Student: The starting design is a 78-residue minibinder for an ANTAR domain-containing protein from Streptomyces.

Target: MLSKNRGDGAGKEFSHALGSHASVERATGVLHAVHGMSPAAGFEVLREVAQHTGLTLHSVAESVMAWALGGPLPEMVDQELNAAVRRRMPGDGTQQPG

Starting binder: AARRFFAGFSREERRRKAKRLIEYLERQLERIEDFASELEEEASEAGDEELAREIRDAAEEVRREIEDYKERLAEQLA

Here is the predicted structure of the unmutated complex.
């Protein structure tokens, strides 16, 4: 309802929402680049990590992107991220190639 | 203990993965700019030029962020 919003609040809400969506989408790109995940699967991984750690989706996404740029990944996020990725990786027989 | 992007990959594997991420960011920016352009036009048609400007400014800020990420990733390739 863009036409009903007035003043600074509507613009600031849009700017905040756009930034948050872009952050999450960038983090799915990291998962795609590193693990080959589809954007949808990557999004679900980030949601699961946020749910299990109690962090916001935005905070998890920022941690993943910071890690991609060479920064550290908090241990709790690392553990949950690896678990969530593993649950979605092809591996119905485990150790498929070896 | 700091973890690095693509830790444990060969130099060539790291380049391929970083390039893939840069390409993803470029597509993200295109989608964001398309979305913002549509909303900016709708705001202008509704007569709300202040909102239209704010939408454009927000998209430009996201563009600057993405270009910065791309630059920093490209530096890791060097």
């Amino acid at each position: 309802m863009l036409s009903k919003n007035r003043g600074d609040g509507a613009g600031k809400e849009f700017s905040h929402a756009l930034g948050s969506h872009a952050s999450v989408e960038r983090a799915t790109g990291v998962l795609h680049a590193v693990h080959g995940m589809s954007p949808a699967a990557g999004f679900e991984v980030l949601r699961e990590v946020a749910q299990h750690t109690g962090l916001t989706l935005h905070s998890v996404a920022e941690s993943v992107m910071a890690w991609a740029l060479g920064g550290p990944l908090p241990e709790m996020v690392d553990q949950e991220l690896n678990a969530a990725v593993r649950r979605r990786m092809p591996g119905d027989g485990t150790q498929q190639p070896g | 203990a700091a973890r690095r992007f693509f830790a444990g990959f060969s130099r060539e594997e790291r380049r391929r993965k970083a390039k893939r991420l840069i390409e993803y960011l470029e597509r993200q920016l295109e989608r964001i700019e398309d979305f913002a352009s549509e909303l900016e036009e709708e705001a202008s048609e509704a007569g709300d030029e202040e909102l239209a400007r704010e939408i454009r400014d927000a998209a430009e800020e996201v563009r600057r962020e993405i270009e910065d990420y791309k630059e920093r990733l490209a530096e890791q390739l060097a």

How does it sit?

Tutor: Two binder helices lie along a helical target surface. The binder's Leu39 and Ile55 meet target Phe14, its Ile32 and Val62 meet target Leu18, and its Tyr69 rests against target Arg26, Met65 and Leu69. Its Glu50 and Glu54 lie near the like-charged target Asp8. All structures and binding effects here are predictions, and may be mistaken.

Student: What happens with phenylalanine in place of Tyr69, in the second helix?

Tutor: That is computed to be favorable, and it becomes the parent sequence. The ring still meets target Arg26, Met65 and Leu69, although binder Arg3 loses its salt bridge to target Asp78. This largely nonpolar patch may have little use for a hydroxyl.

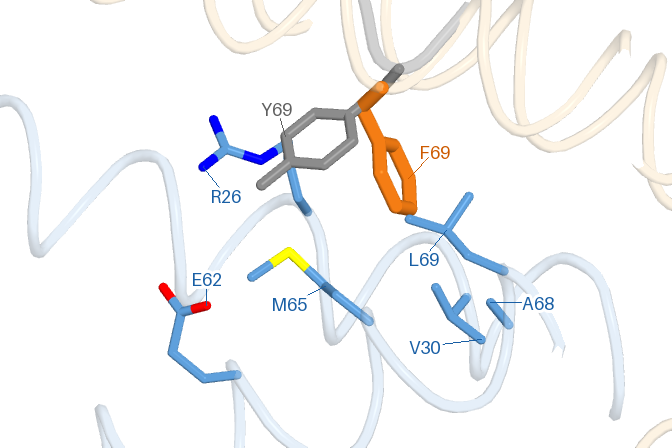
Phenylalanine in place of Tyr69 near target Arg26, Met65 and Leu69, with the old side chain gray, the new orange and target residues blue. Throughout, dashed lines are the polar contacts of just the one model drawn; the text counts only contacts that most of the models share.

Student: And aspartate in place of Glu61, on the same helix?

Tutor: Predicted binding is about the same, so the parent sequence stays. Glutamate only grazes target Ser15, and the shorter aspartate has no lasting contact, so there seems little to lose.

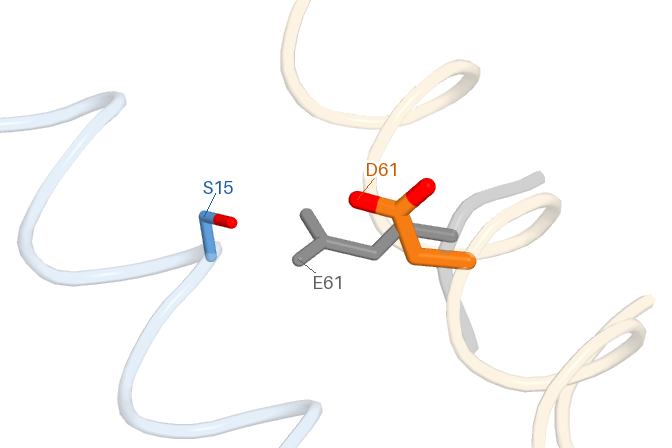
Aspartate in place of Glu61, with target Ser15.

Student: What about lysine in place of Arg72?

Tutor: The model finds it neutral, and it isn't kept. Both long, positive side chains lie against target Leu69, probably through their carbon stems.

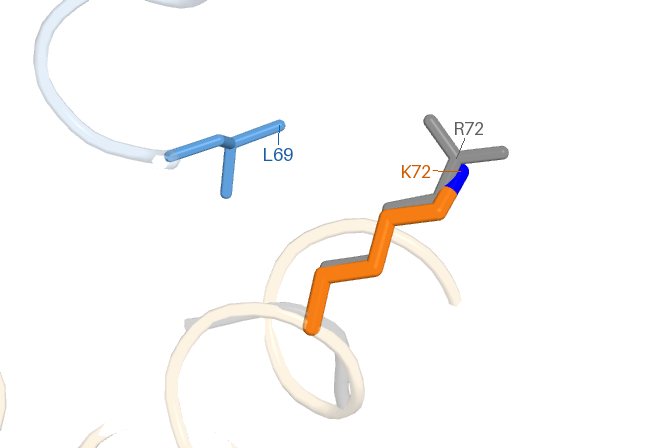
Lysine in place of Arg72, with target Leu69.

Student: Suppose the first helix has glutamate in place of Lys17 and tyrosine in place of Arg31.

Tutor: That variant is a far poorer predicted binder and is dropped. In the parent sequence, Lys17 touches target Ala33 and hydrogen-bonds to the backbone of target Val34, while Arg31 pairs with target Glu25. Glutamate cannot donate that hydrogen bond, nor can tyrosine form a salt bridge. Either could matter, but the variant's placement is too uncertain to tell.

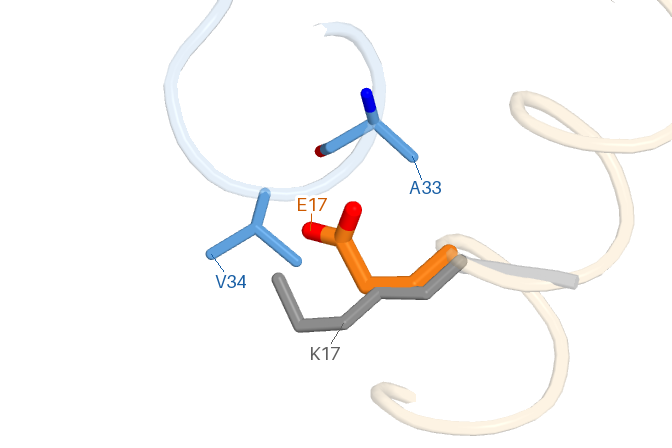
Glutamate in place of Lys17, with target Ala33 and Val34.

Student: How about leucine in place of Ala2 and threonine in place of Ile55?

Tutor: By the model it is much less likely to bind, so neither stays. Ala2, in the opening loop, only brushes target Trp67 and Leu73, whereas Ile55 rests on target Phe14. A smaller, polar threonine might suit that ring badly, but the edits come together and no reliable arrangement emerges.

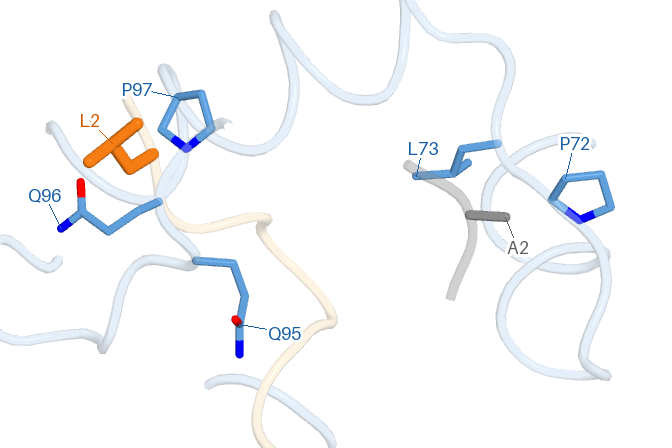
Leucine in place of Ala2, laid onto the earlier design's pose, with target Pro72 and Leu73.

Student: And glutamine in place of Leu25, with isoleucine in place of Arg72?

Tutor: The pair is computed to be strongly unfavorable and is set aside. Binder Leu25 lies against target Arg26, and binder Arg72 against target Leu69. Adding polarity at the first or shortening the second could disturb that fit, though the model cannot place this variant with confidence.

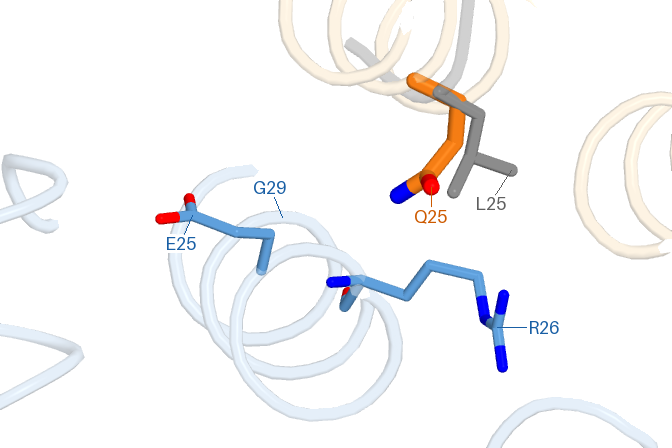
Glutamine in place of Leu25, with target Glu25, Arg26 and Gly29.

Student: What of serine in place of Ala1 and glutamine in place of Glu54?

Tutor: This is a better predicted binder, and both edits enter the parent sequence. Ala1 skims target Asp78, while serine has no stable contact. Glutamine keeps glutamate's contact with target Gly11 and removes a negative charge near target Asp8. Reduced repulsion is plausible, though this variant doesn't separate the edits.

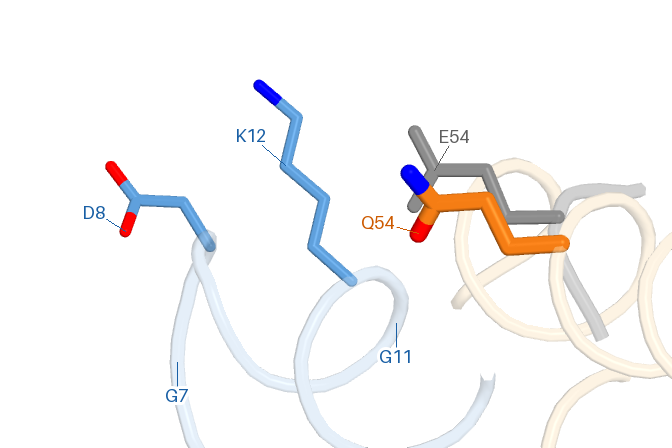
Glutamine in place of Glu54, with target Asp8 and Gly11.

Student: Then lysine in place of Glu50 and isoleucine in place of Leu73?

Tutor: The model makes that more likely to bind, and both carry forward. Glu50 has no persistent partner, but lysine forms a salt bridge with target Asp8. Further along that helix, isoleucine keeps leucine's contact with target Leu69 and adds target Ala68. Binder Phe69 also gains target Val30. Charge pairing and closer packing may both contribute.

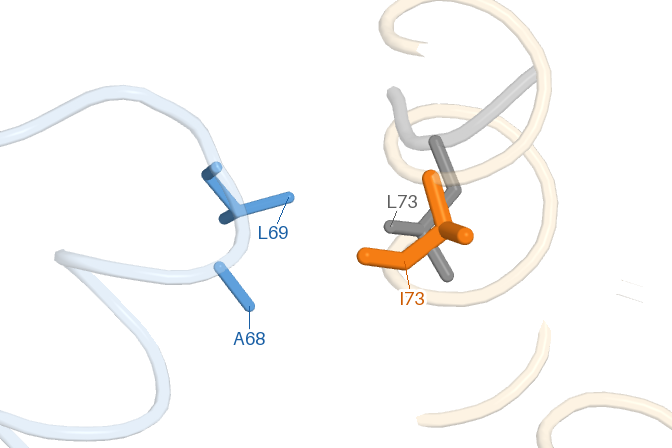
Isoleucine in place of Leu73, with target Ala68 and Leu69.

Student: What does histidine in place of Arg3 do, alongside threonine in place of Phe69?

Tutor: It gives a much poorer predicted binder, which is discarded. Arg3 has no settled contact here, while histidine touches and hydrogen-bonds to target Trp67. Threonine hydrogen-bonds to target Arg26 and keeps target Met65, but loses the ring's packing against target Arg26, Val30 and Leu69. That lost coverage is the likelier cause, although it isn't isolated.

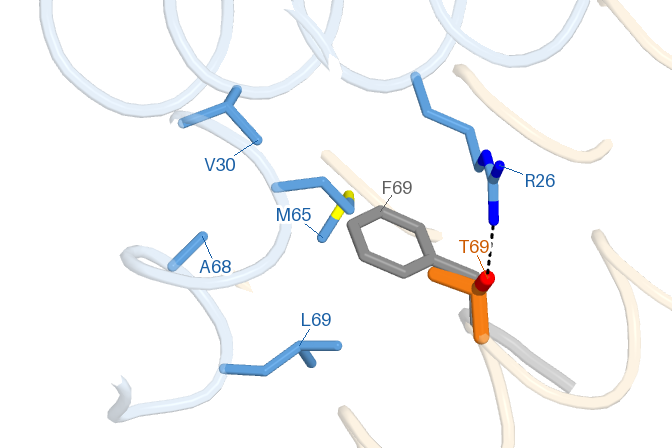
Threonine in place of Phe69, with target Arg26, Val30, Met65 and Leu69.

Student: And alanine in place of Phe5, in the opening loop?

Tutor: The edit is computed to be favorable and joins the parent sequence. Phe5 touches target Val30, Val34, Trp67 and Ala68, and alanine retains only Trp67. However, binder Phe6 now reaches target Val34 and Ala68. Removing one ring may let its neighbor settle better, even though binder Arg20 and Gln76 lose hydrogen bonds to the target backbone.

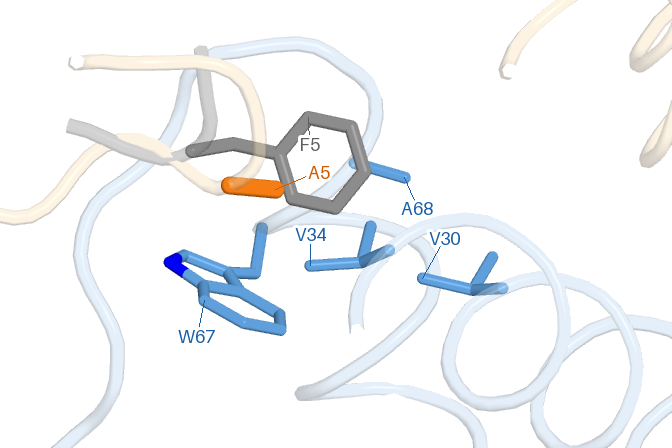
Alanine in place of Phe5, with target Val30, Val34, Trp67 and Ala68.

Student: How does leucine in place of Gln28 fare, with threonine in place of Val62?

Tutor: That variant is less likely to bind, by the model, and isn't adopted. Leucine rests against target Glu25, which glutamine hardly reaches, but cannot pair with its charge. Threonine keeps valine's contact with target Leu18 and loses target Ala22, and binder Ile32 loses target His21 and Ala22. Looser nonpolar packing could explain it, with either edit responsible.

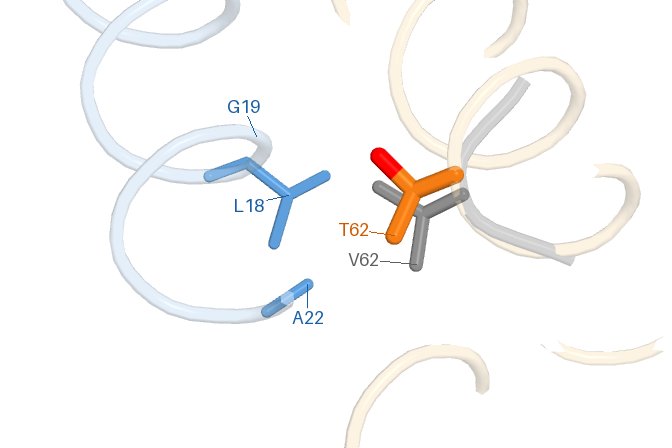
Threonine in place of Val62, with target Leu18 and Ala22.

Student: What about just valine in place of Ile32, on the first helix?

Tutor: It is a poorer predicted binder, so isoleucine stays. Isoleucine spans target Leu18, His21 and Ala22, while valine reaches only Leu18. The extra carbon appears to help fill this spot.

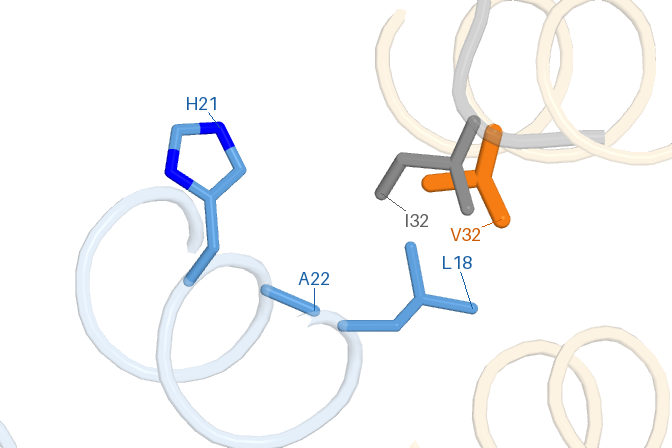
Valine in place of Ile32, with target Leu18, His21 and Ala22.

Student: And lysine in place of Arg72 on the current parent sequence?

Tutor: Again the prediction hardly moves, and arginine remains. Either residue meets target Leu69, and a new contact between binder Ala2 and target Pro72 brings no clear benefit.

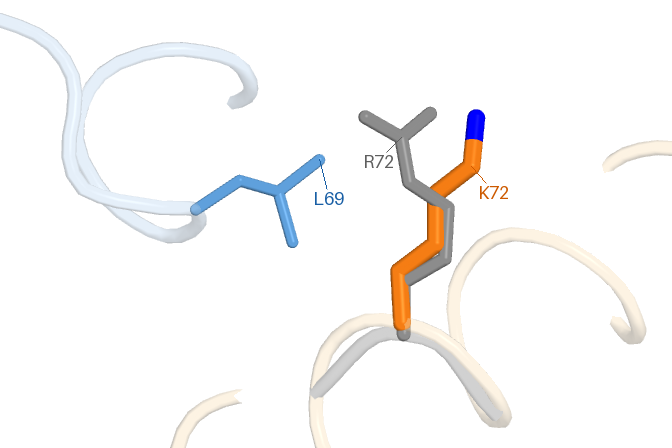
Lysine in place of Arg72, beside target Leu69.

Student: What happens with glutamate in place of Arg20?

Tutor: It is computed to be neutral and isn't retained. Arginine's contact with target His32 disappears, as does binder Lys17's hydrogen bond to the backbone of target Val34. Neither seems essential here.

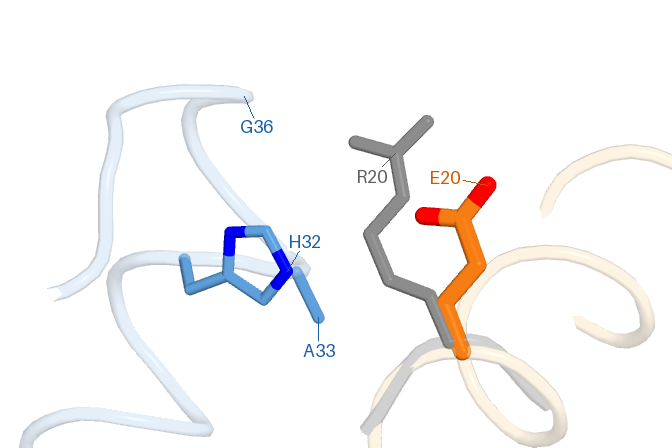
Glutamate in place of Arg20, with target His32 and Ala33.

Student: How about serine in place of Ala2 and proline in place of Arg3?

Tutor: The variant is about as likely to bind, by the model, so the parent sequence stands. Serine grazes target Leu73, where alanine has no regular contact. Proline preserves the backbone hydrogen bond to target Trp67 but gives up arginine's salt bridge to target Asp78 and hydrogen bond to target Asn82. Those links on a loop may be worth little.

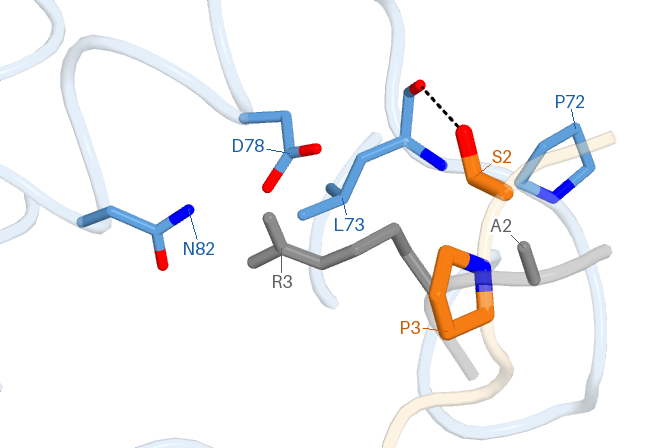
Proline in place of Arg3 and serine in place of Ala2, with target Leu73, Asp78 and Asn82.

Student: And alanine in place of Ser1, restoring the original residue?

Tutor: Predicted binding is essentially unchanged, and serine stays. Alanine just brushes target Asp78, while serine has no fixed partner. This suggests the earlier paired gain came mainly from binder Gln54.

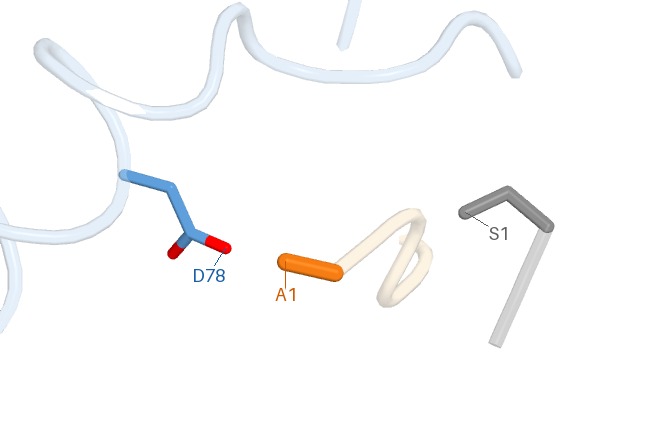
Alanine in place of Ser1 near target Asp78, with the old binder laid onto the new pose.

Student: What of threonine in place of Tyr24 and tryptophan in place of Phe69?

Tutor: Together they are computed to be very unfavorable, and are left out. Tyr24 hydrogen-bonds to target Glu25 and covers target Gly29, His32 and Pro39, whereas threonine scarcely reaches Gly29. Tryptophan keeps target Arg26, Met65 and Leu69 but loses Val30, and binder Lys50's salt bridge also goes. Losing tyrosine's broad footprint may hurt, but tryptophan's bulk could too.

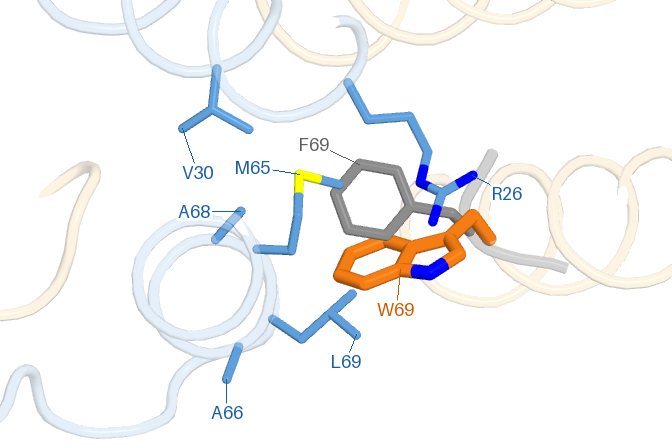
Tryptophan in place of Phe69, with target Arg26, Val30, Met65 and Leu69.

Student: And glutamine in place of Ser1, with tryptophan in place of Ile55?

Tutor: That is a poorer predicted binder, and the parent sequence holds. Neither residue at position 1 engages the target consistently. Tryptophan keeps isoleucine's contact with target Phe14 and adds target Leu18, yet binder Leu39 and Ala58 lose Phe14, and binder Leu51 loses target Ala10. The large ring probably crowds out its neighbors.

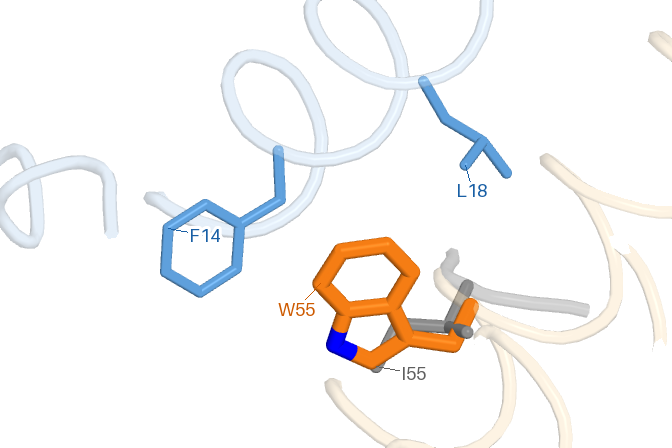
Tryptophan in place of Ile55, with target Phe14 and Leu18.

Student: Which design comes out best overall?

Tutor: The one carrying Ser1, Ala5, Lys50, Gln54, Phe69 and Ile73. It is a far better predicted binder than the start, with a confidently modelled interface.

Final binder: SARRAFAGFSREERRRKAKRLIEYLERQLERIEDFASELEEEASEAGDEKLARQIRDAAEEVRREIEDFKERIAEQLA

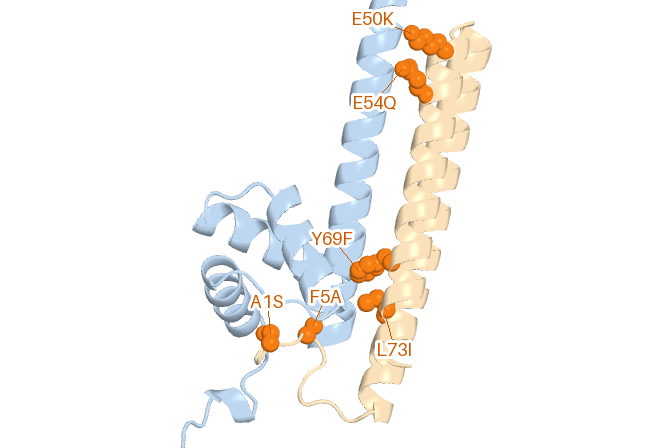
The whole final complex, with the target pale blue, the binder pale orange and side chains that differ from the start as orange spheres.

Student: So what does this target want from a binder?

Tutor: The predictions favor well-fitted nonpolar side chains along both helices: binder Ile55 against target Phe14, binder Ile32 and Val62 over target Leu18 and Ala22, and binder Phe69 and Ile73 around target Leu69. They favor lysine at binder position 50 and neutral glutamine at 54, near target Asp8, and a small residue at 5, apparently leaving room for binder Phe6. Binder Tyr24 seems worth keeping, while binder positions 1, 20 and 61 look tolerant, and 72 accepts arginine or lysine.

The predictions argue against shortening binder Ile32. With less certainty, because those edits come in pairs, they also discourage threonine at binder positions 24, 55, 62 and 69, tryptophan at 55 and 69, and acidic side chains beside target Asp8.